# Tuning an antibody against a KTSC domain, side chain by side chain

The target is a bacterial KTSC domain-containing protein: MERQPVNSTNLISVGYDEDSSTLEVEFKTGVYRYYNVPAFEYERLMAANSHGVYFNANIRDNYPSERA

The starting antibody Fv, with its heavy chain (HC) and light chain (LC) each numbered sequentially: VH: EVQLVQSGAEVKKPGESLKISCKGSGYTFAYYYIGWVRQMPGKGLEWMGIIEPYNSKTRYSPSFQGQVTISADKSITTAYLQWSSLKASDTAMYYCARASESSSNILAYWGQGTLVTVSS VL: DIVMTQTPLSSPVTLGQPASISCRSSQSLVKSNGQTWLSWLQQRPGQPPRLLIYKASNRFSGVPDRFSGSGAGTDFTLKISRVEAEDVGVYYCMQTFQLPTTFGGGTKVEIK

A model of the two together, with the target as the first chain:
């Protein structure tokens, strides 16, 4: 899946695959996949003023995830 | 207050088509998955599938793939479950359920159910 | 598909006494980040299911604290510390670790 770089101190890049509803986030420590993420959640993340703040508040603990 | 209100009970004959509805209110409809769950008389719960209303993407349980159609109309905040040709074995209670705010995978809010009876 | 097995099928209990319901999954429900994707539902007679517990041990909004969940990996328990008359019904475990979502077969709690 293609990831786009983001302007964030904590997140390096973000990608989303609509067909599998899978969000992929690159951190300094590795790449993580978040499953069953609605397309609307991804759009809100990418539109947020702070990608890191949005991610931590709305995504990190709300979806099944694993290290890629 | 989050509410899911389902269409009324149905009595049908084998071979007939049917479309039942689940109207959501008290929240932004497009933001949350809607799932459909079957409960046959005296039996447990069976997950049929899920839809994201925002983009109309669906996923079906293998047991229900090709047997039913799940759809949604965002403009009237309504999800649907549909059969093209009912069988007697489709007699059951059908629930719609919306995902939790704290986890989109967890079915937290449930409709009242629609009883579908299919008999000659 | 992840198979969910519940025991017992029926749990008659005396009012005010504890009840314990077990659920076992055919594979681990723990993701690499430590989160456990197991929930418990209650279905009172003639009513739709109601979410009680999510992520193994978190009570959903409005659920009394006499309900508690525990377990990790493949073995999970729902406990009712002191059963009340309103607790009569069928309890289901539900995994949301991966699609398709699957349920246990249910445990009927009834007053003896």
């Amino acid at each position: 899946m293609e990831r786009q770089p983001v302007n964030s101190t904590n997140l390096i890049s973000v990608g989303y695959d609509e067909d599998s509803s899978t969000l992929e986030v690159e951190f300094k420590t590795g790449v993580y996949r978040y499953y069953n993420v609605p397309a609307f959640e991804y759009e809100r993340l990418m539109a947020a003023n702070s990608h890191g703040v949005y991610f931590n508040a709305n995504i990190r603990d709300n979806y099944p995830s694993e290290r890629a | 207050e989050v509410q899911l209100v389902q269409s009324g009970a149905e009595v049908k004959k084998p071979g007939e088509s049917l479309k039942i509805s689940c109207k959501g209110s008290g929240y932004t409809f497009a933001y949350y998955y809607i799932g459909w769950v079957r409960q046959m008389p005296g039996k447990g719960l069976e997950w049929m599938g899920i839809i994201e209303p925002y983009n109309s993407k669906t996923r079906y349980s293998p047991s229900f793939q090709g047997q039913v159609t799940i759809s949604a109309d965002k403009s009237i905040t309504t999800a649907y479950l549909q059969w093209s040709s009912l069988k007697a074995s489709d007699t059951a209670m059908y629930y719609c359920a919306r995902a939790s705010e704290s986890s989109s995978n967890i079915l937290a809010y449930w409709g009242q159910g629609t009883l579908v009876t299919v008999s000659s | 598909d992840i198979v969910m097995t519940q025991t017992p099928l029926s749990s008659p209990v005396t009012l005010g006494q504890p009840a314990s319901i077990s659920c076992r999954s055919s594979q681990s429900l723990v993701k690499s980040n430590g989160q456990t994707w197991l929930s418990w539902l209650q279905q009172r007679p003639g009513q739709p299911p109601r979410l009680l517990i999510y992520k193994a041990s978190n009570r959903f909004s409005g659920v009394p604290d006499r309900f508690s969940g525990s377990g990790a990996g493949t073995d999970f328990t729902l406990k009712i510390s002191r059963v009340e008359a309103e607790d009569v019904g069928v309890y289901y475990c539900m995994q949301t670790f991966q699609l398709p979502t699957t349920f246990g077969g249910g445990t009927k709690v009834e007053i003896k």

Every structure and binding outcome here is a computer prediction, not a measurement.

## The heavy chain around target Asn36 to Phe40

In this binder, changing HC glutamate 52 to phenylalanine and HC serine 104 to methionine reduces predicted binding. HC Glu52, in CDR-H2, rests against target Pro38 and Ala39 and hydrogen-bonds to the backbone of Ala39 and Phe40. HC Ser104, in CDR-H3, bonds to the backbone of target Asn36 and touches Pro38 and Tyr63. Neither hydrophobic replacement can supply such bonds, but the variant has no reliable pose and the blame cannot be divided. The parent sequence, meaning the best design so far, stays.

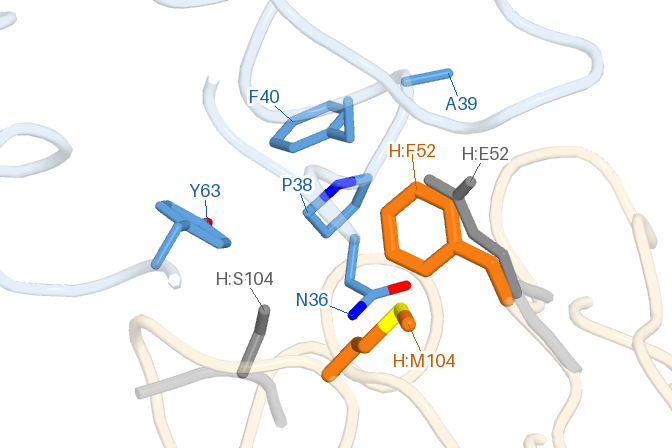
HC glutamate 52 to phenylalanine and serine 104 to methionine, overlaid on the parent pose, with old side chains gray, new ones orange, and target Asn36, Pro38, Ala39, Phe40 and Tyr63 blue. Throughout, dashed lines are the polar contacts of just the one model drawn; some don't hold up in repeat predictions, and the text doesn't count them.

In the HC glutamate 52 to tyrosine variant, the binder's predicted hold on the target is far weaker. No trustworthy pose emerges, and the substitution is dropped. Target Ala39 and Phe40 begin a helix, where exposed backbone NH groups welcome a carboxylate. A bulky aromatic ring, whether tyrosine or phenylalanine, probably cannot fill that role.

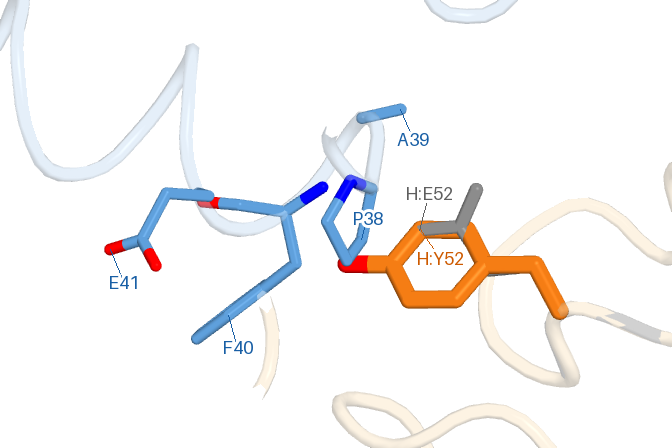
HC glutamate 52 to tyrosine, overlaid on the parent pose beside target Pro38, Ala39, Phe40 and Glu41.

Looking at HC asparagine 105 to valine, the computed binding verdict is neutral. Either side chain at this CDR-H3 position leans on target Asn36, suggesting that the amide is dispensable. Elsewhere, HC Arg59 loses its hydrogen bond to the target's Asp19 backbone. The parent sequence stays.

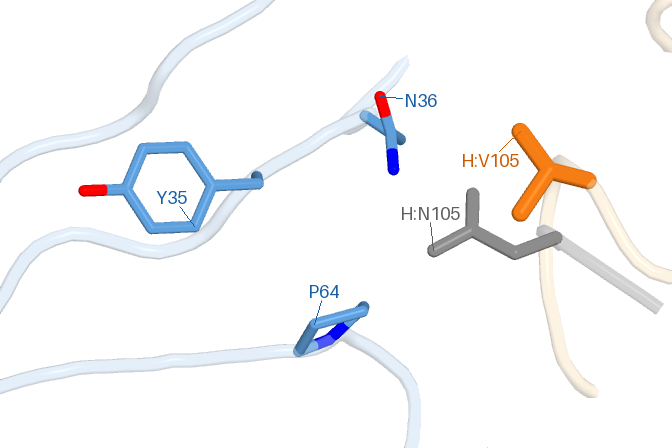
HC asparagine 105 to valine, with target Tyr35, Asn36 and Pro64.

## Around target Pro64

In this model, LC tryptophan 37 to isoleucine with LC threonine 96 to isoleucine appears to leave the binder much worse at binding the target. LC Trp37, in CDR-L1, lies across target Asn62, Tyr63 and Pro64, while LC Thr96, in CDR-L3, only grazes Pro64. Losing the broad ring is the likelier cause, though a double substitution without a dependable pose cannot settle that. Neither is kept.

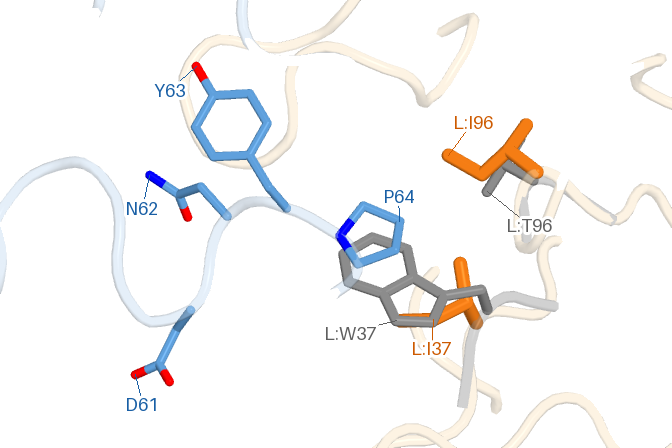
LC tryptophan 37 and threonine 96, each changed to isoleucine, overlaid on the parent pose beside target Asp61 through Pro64.

Pairing HC serine 102 to glutamine with LC tryptophan 37 to phenylalanine appears to impair predicted binding severely. HC Ser102, in CDR-H3, only brushes target Asp61 and Asn62. Phenylalanine keeps LC position 37 aromatic but may cover too little of the loop, or the longer glutamine may crowd it. The complex is too uncertain to tell, and the pair is set aside.

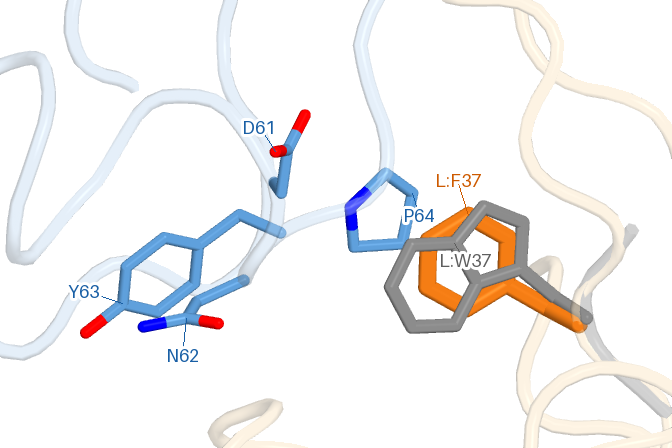
LC tryptophan 37 to phenylalanine, overlaid on the parent pose beside target Asp61 through Pro64.

In this binder, LC phenylalanine 97 to leucine boosts predicted binding. This CDR-L3 position scarcely reaches target Pro64 before or after, and HC Ser104 loses contact with target Tyr63, so the contacts do not explain the gain. LC Leu97 joins the parent sequence.

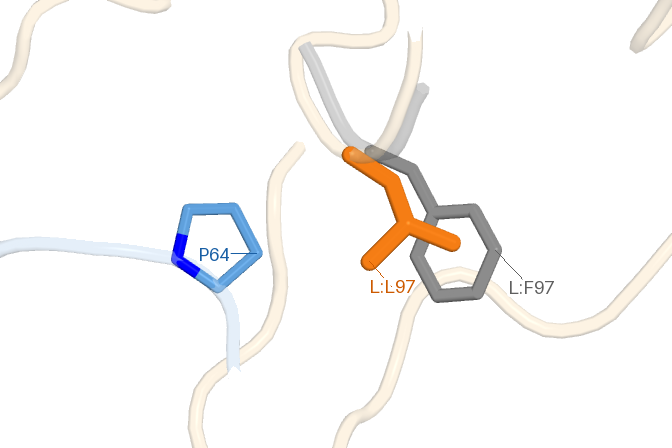
LC phenylalanine 97 to leucine, beside target Pro64.

In the LC leucine 97 to valine variant, the modelled hold on the target is essentially unchanged. Valine also just skims target Pro64. HC Ser104 regains target Tyr63 and LC Ser32 bonds to the target's Ser65 backbone, while LC Gln35 lets go of target Asp61. These shifts may offset each other, and leucine stays.

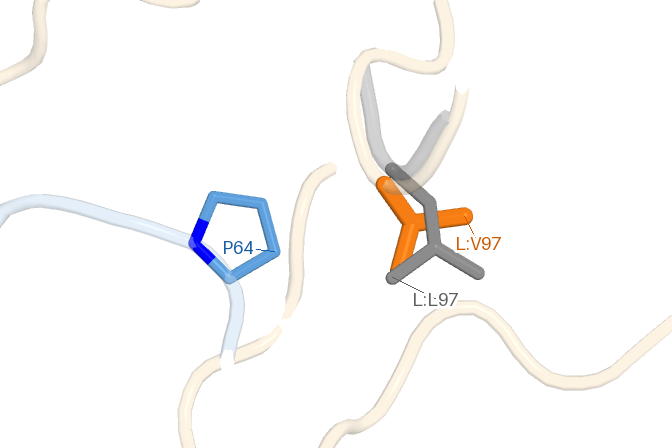
LC leucine 97 to valine, beside target Pro64.

Looking at HC tyrosine 31 to methionine with LC tryptophan 37 to leucine, the predicted verdict is strongly unfavorable. The trial removes a CDR-H1 ring that meets target Phe40, along with the indole covering target Asn62 to Pro64. Either loss could matter, and the variant cannot be placed with confidence, although replacing LC Trp37 again accompanies a large drop. Both aromatics stay.

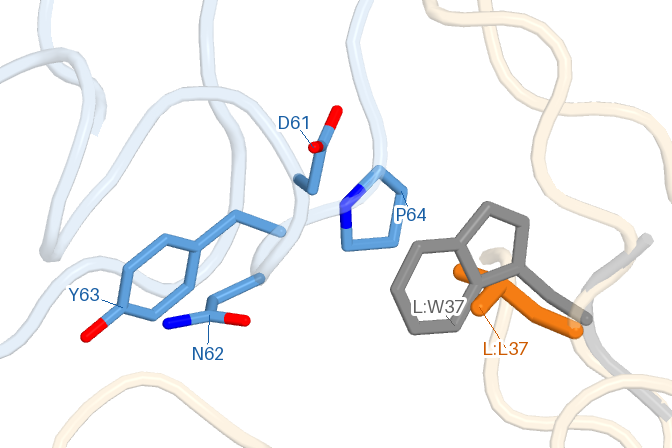
LC tryptophan 37 to leucine, overlaid on the parent pose beside target Asp61 through Pro64.

## Polar side chains of CDR-H2 and CDR-L1

In this model, HC arginine 59 to glutamine with LC asparagine 33 to tryptophan appears to leave the binder no better or worse at binding. HC Arg59 hydrogen-bonds to target Ser21 and the backbone of Asp19 and Ser20, whereas glutamine hardly reaches the target. Nearby, HC Lys57 trades its salt bridge with target Asp19 for packing and a backbone bond.

Meanwhile, LC position 33 goes from glancing contact to nestling against target Phe27, Tyr32, Tyr34 and Arg60, with hydrogen bonds to Tyr34 and Ser65. A light-chain gain may cancel a heavy-chain loss, but neither substitution is tested alone, and neither is carried forward.

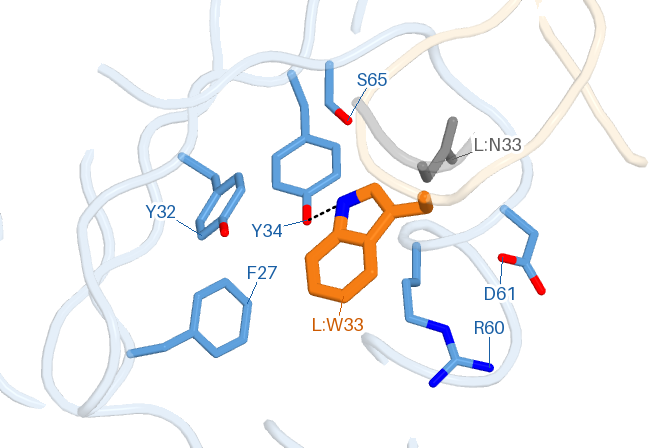
LC asparagine 33 to tryptophan, with target Phe27, Tyr32, Tyr34, Arg60, Asp61 and Ser65.

Combining HC asparagine 55 to histidine with LC lysine 31 to leucine appears to impair computed binding greatly. In the parent sequence, HC Asn55 hydrogen-bonds to target Glu18, while LC Lys31 runs along target Pro64 and Ser65 to form a salt bridge with Glu66. Leucine has no polar group to offer, and histidine may not match asparagine's geometry. No convincing pose is available to check either idea, and both substitutions are dropped.

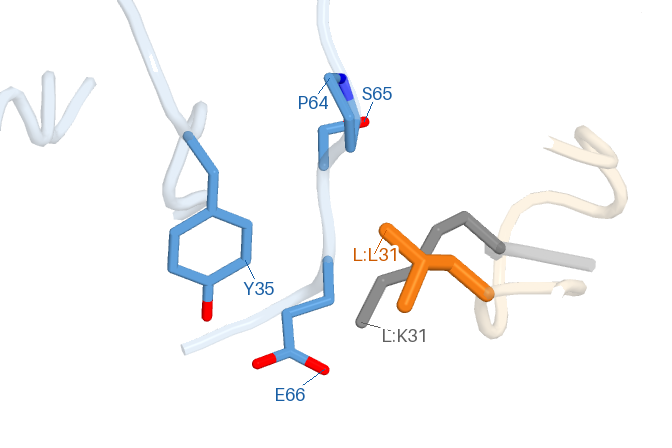
LC lysine 31 to leucine, with target Tyr35, Pro64, Ser65 and Glu66.

In this binder, HC lysine 57 to histidine does not appreciably alter predicted binding. The salt bridge to target Asp19 disappears, and contact with Glu18 becomes marginal. HC Tyr54 also loses target Ala39, and LC Gln35 loses target Asp61. The salt bridge seems to contribute little, as is common where water competes for surface charges. The parent sequence keeps lysine.

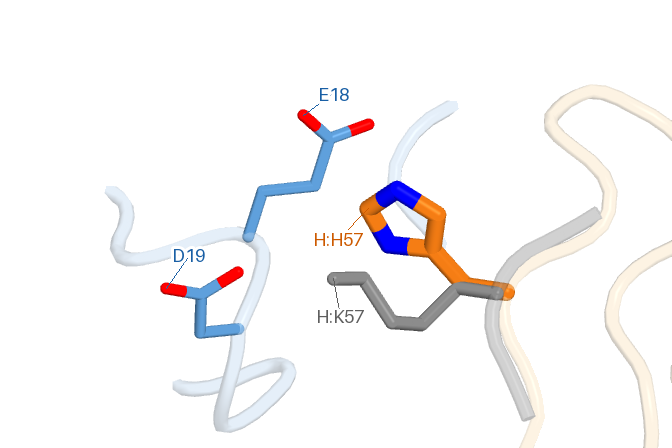
HC lysine 57 to histidine, with target Glu18 and Asp19.

## The target's helix and its Ser65 strand

In the variant with HC tyrosine 31 to glutamate and HC serine 103 to glycine, the predicted hold on the target is stronger. HC Glu31 keeps contact with target Phe40 and adds a salt bridge to Arg44, a helical turn away. In CDR-H3, glycine gives up serine's hydrogen bond to the target's Asn62 backbone. HC Ser104 regains target Tyr63, and HC Asn105 loses a bond to target Asn36. The new charge pair is a plausible cause, but glycine might also let the loop settle differently. Both substitutions enter the parent sequence.

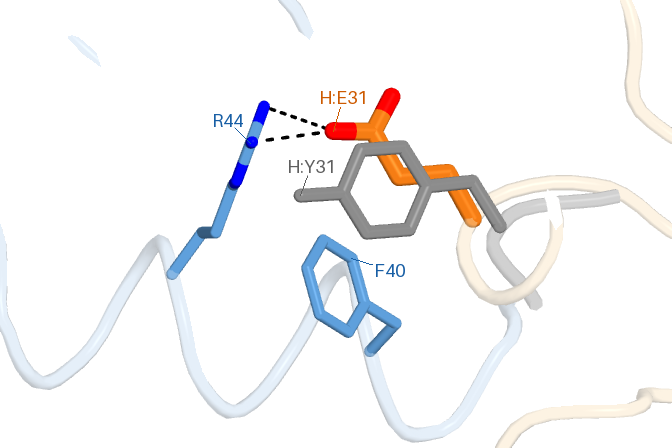
HC tyrosine 31 to glutamate, with target Phe40 and Arg44.

Looking at LC lysine 31 to aspartate, the computed binding verdict is favorable. Reversing the charge sacrifices the salt bridge to target Glu66, but aspartate stays against Pro64 and Ser65 and hydrogen-bonds to both the backbone and side chain of Ser65. LC Ser32 gains a backbone-to-backbone bond with target Ser65 and contacts with Tyr32 and Glu66, though LC Asn33 loses a bond to that serine. A short hydrogen-bond acceptor seems to fit this strand better than a long cation does. LC Asp31 is carried forward.

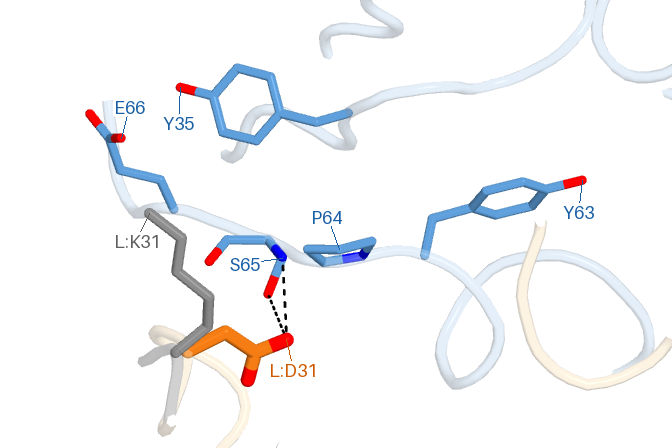
LC lysine 31 to aspartate, with target Tyr35 and Tyr63 through Glu66.

In this model, HC tyrosine 54 to phenylalanine appears to leave binding about where it was. The CDR-H2 ring still sits against target Ala39, Phe40 and Glu43, but the hydrogen bond to Glu43 goes, while HC Asn55 adds packing against target Glu18. The hydroxyl looks optional, though the parent sequence retains it.

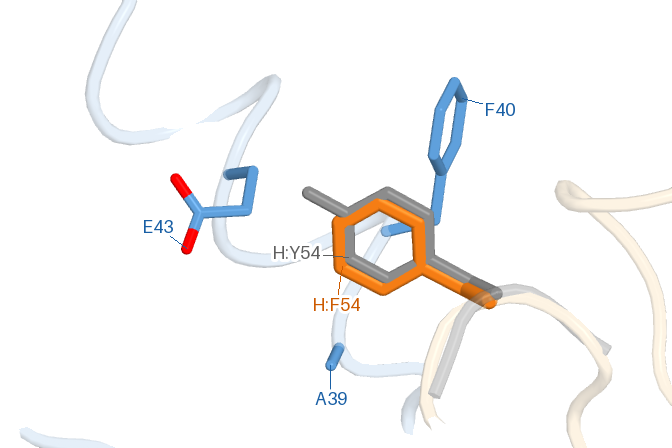
HC tyrosine 54 to phenylalanine, with target Ala39, Phe40 and Glu43.

Changing HC tyrosine 33 to leucine and HC tyrosine 54 to asparagine appears to impair modelled binding sharply. In CDR-H1, leucine keeps contact with target Pro38 but loses tyrosine's packing and backbone hydrogen bond at Asn36. HC Asn54 only skirts target Phe40 and Glu43. Since phenylalanine is tolerated there, the ring may be what the helix needs, but the loss at HC position 33 could matter as much. Both tyrosines stay.

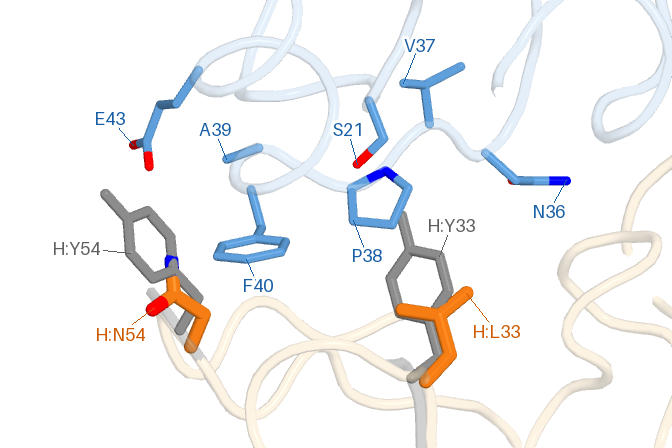
HC tyrosine 33 to leucine and tyrosine 54 to asparagine, with target Ser21, Asn36 through Phe40, and Glu43.

## The light chain along target Asp61 to Glu66

In this binder, LC tryptophan 37 to valine with LC lysine 55 to tyrosine greatly reduces predicted binding. Valine is probably too small to span target Asn62 to Pro64, and tyrosine may not reproduce the CDR-L2 lysine's hydrogen bond to the target's Asp61 backbone. The variant's placement is unreliable, and neither substitution is kept.

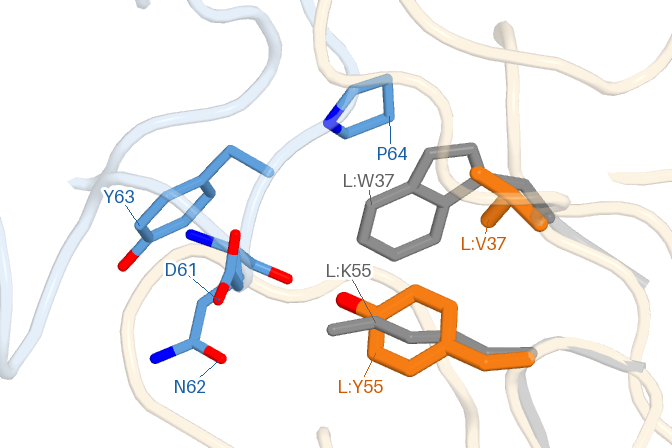
LC tryptophan 37 to valine and lysine 55 to tyrosine, overlaid on the parent pose beside target Asp61 through Pro64.

In the variant with only LC tryptophan 37 to leucine, the expected hold on the target is far weaker. Again there is no credible pose, but this time the cause is isolated. Isoleucine, phenylalanine and valine accompany similar drops in paired trials, which suggests that target Asn62, Tyr63 and Pro64 need the indole's wide, flat face and that hydrophobicity alone is insufficient. Tryptophan stays.

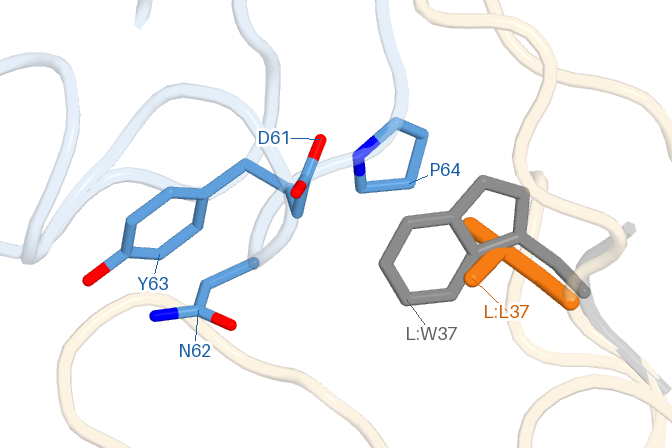
LC tryptophan 37 to leucine, overlaid on the parent pose with target Asp61, Asn62, Tyr63 and Pro64.

Looking at LC aspartate 31 to tyrosine, the predicted verdict is strongly unfavorable. The carboxylate that bonds to target Ser65 is gone, and a rigid ring may crowd Pro64 and the strand, though the structure is too uncertain to show it. Flexible, polar lysine is tolerated here, while leucine accompanies a large drop, so shape and polarity probably both count. Aspartate stays.

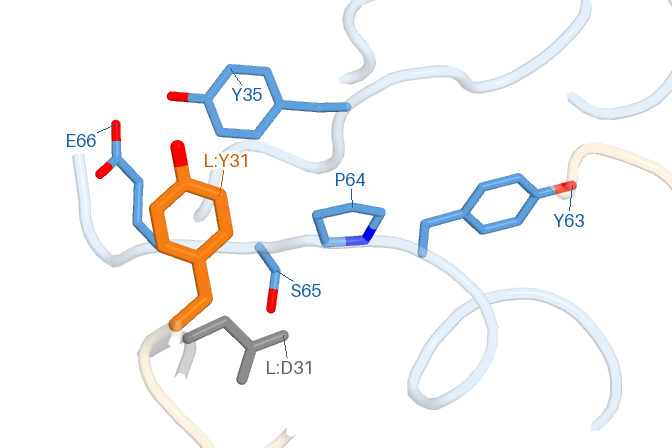
LC aspartate 31 to tyrosine, with target Tyr35 and Tyr63 through Glu66.

## The whole interface

The best design carries HC tyrosine 31 to glutamate, HC serine 103 to glycine, LC lysine 31 to aspartate and LC phenylalanine 97 to leucine. It is predicted to bind far better than the starting antibody, with a confidently modelled interface.

Its sequence is: VH: EVQLVQSGAEVKKPGESLKISCKGSGYTFAEYYIGWVRQMPGKGLEWMGIIEPYNSKTRYSPSFQGQVTISADKSITTAYLQWSSLKASDTAMYYCARASESGSNILAYWGQGTLVTVSS VL: DIVMTQTPLSSPVTLGQPASISCRSSQSLVDSNGQTWLSWLQQRPGQPPRLLIYKASNRFSGVPDRFSGSGAGTDFTLKISRVEAEDVGVYYCMQTLQLPTTFGGGTKVEIK

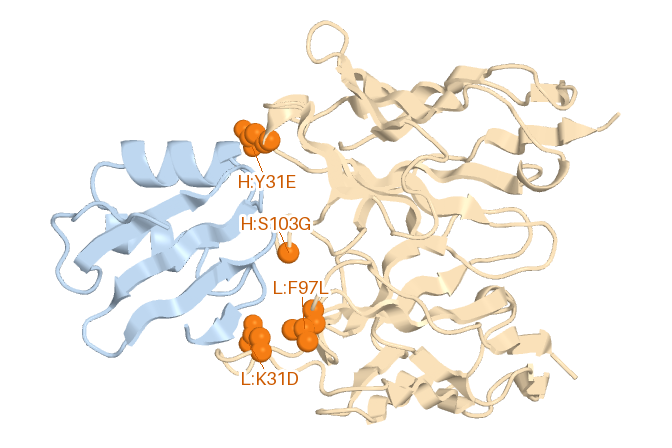
The final complex, with the target pale blue, the binder pale orange and side chains that differ from the start as orange spheres.

On the light chain, the predictions favor tryptophan at position 37 to cover the target's Asn62 to Pro64 loop, and aspartate at position 31 to hydrogen-bond with target Ser65. They argue against shrinking the first or putting a bulky or greasy side chain at the second. At LC position 97, leucine is preferred to phenylalanine for no evident reason, and valine does about as well.

On the heavy chain, they favor glutamate over an aromatic at position 52, facing the start of the target's helix. They also support keeping HC Tyr33 against target Asn36 and Pro38 and a ring at HC position 54 against the helix, although those are only removed together. HC Glu31, opposite target Arg44, is favored in combination with HC Gly103.

HC positions 57 and 105 appear more forgiving, and the salt bridges to target Asp19 and Glu66 look expendable. Overall, the predictions favor broad aromatic cover of the target's loop and helix, paired with well-placed polar side chains that reach its backbone.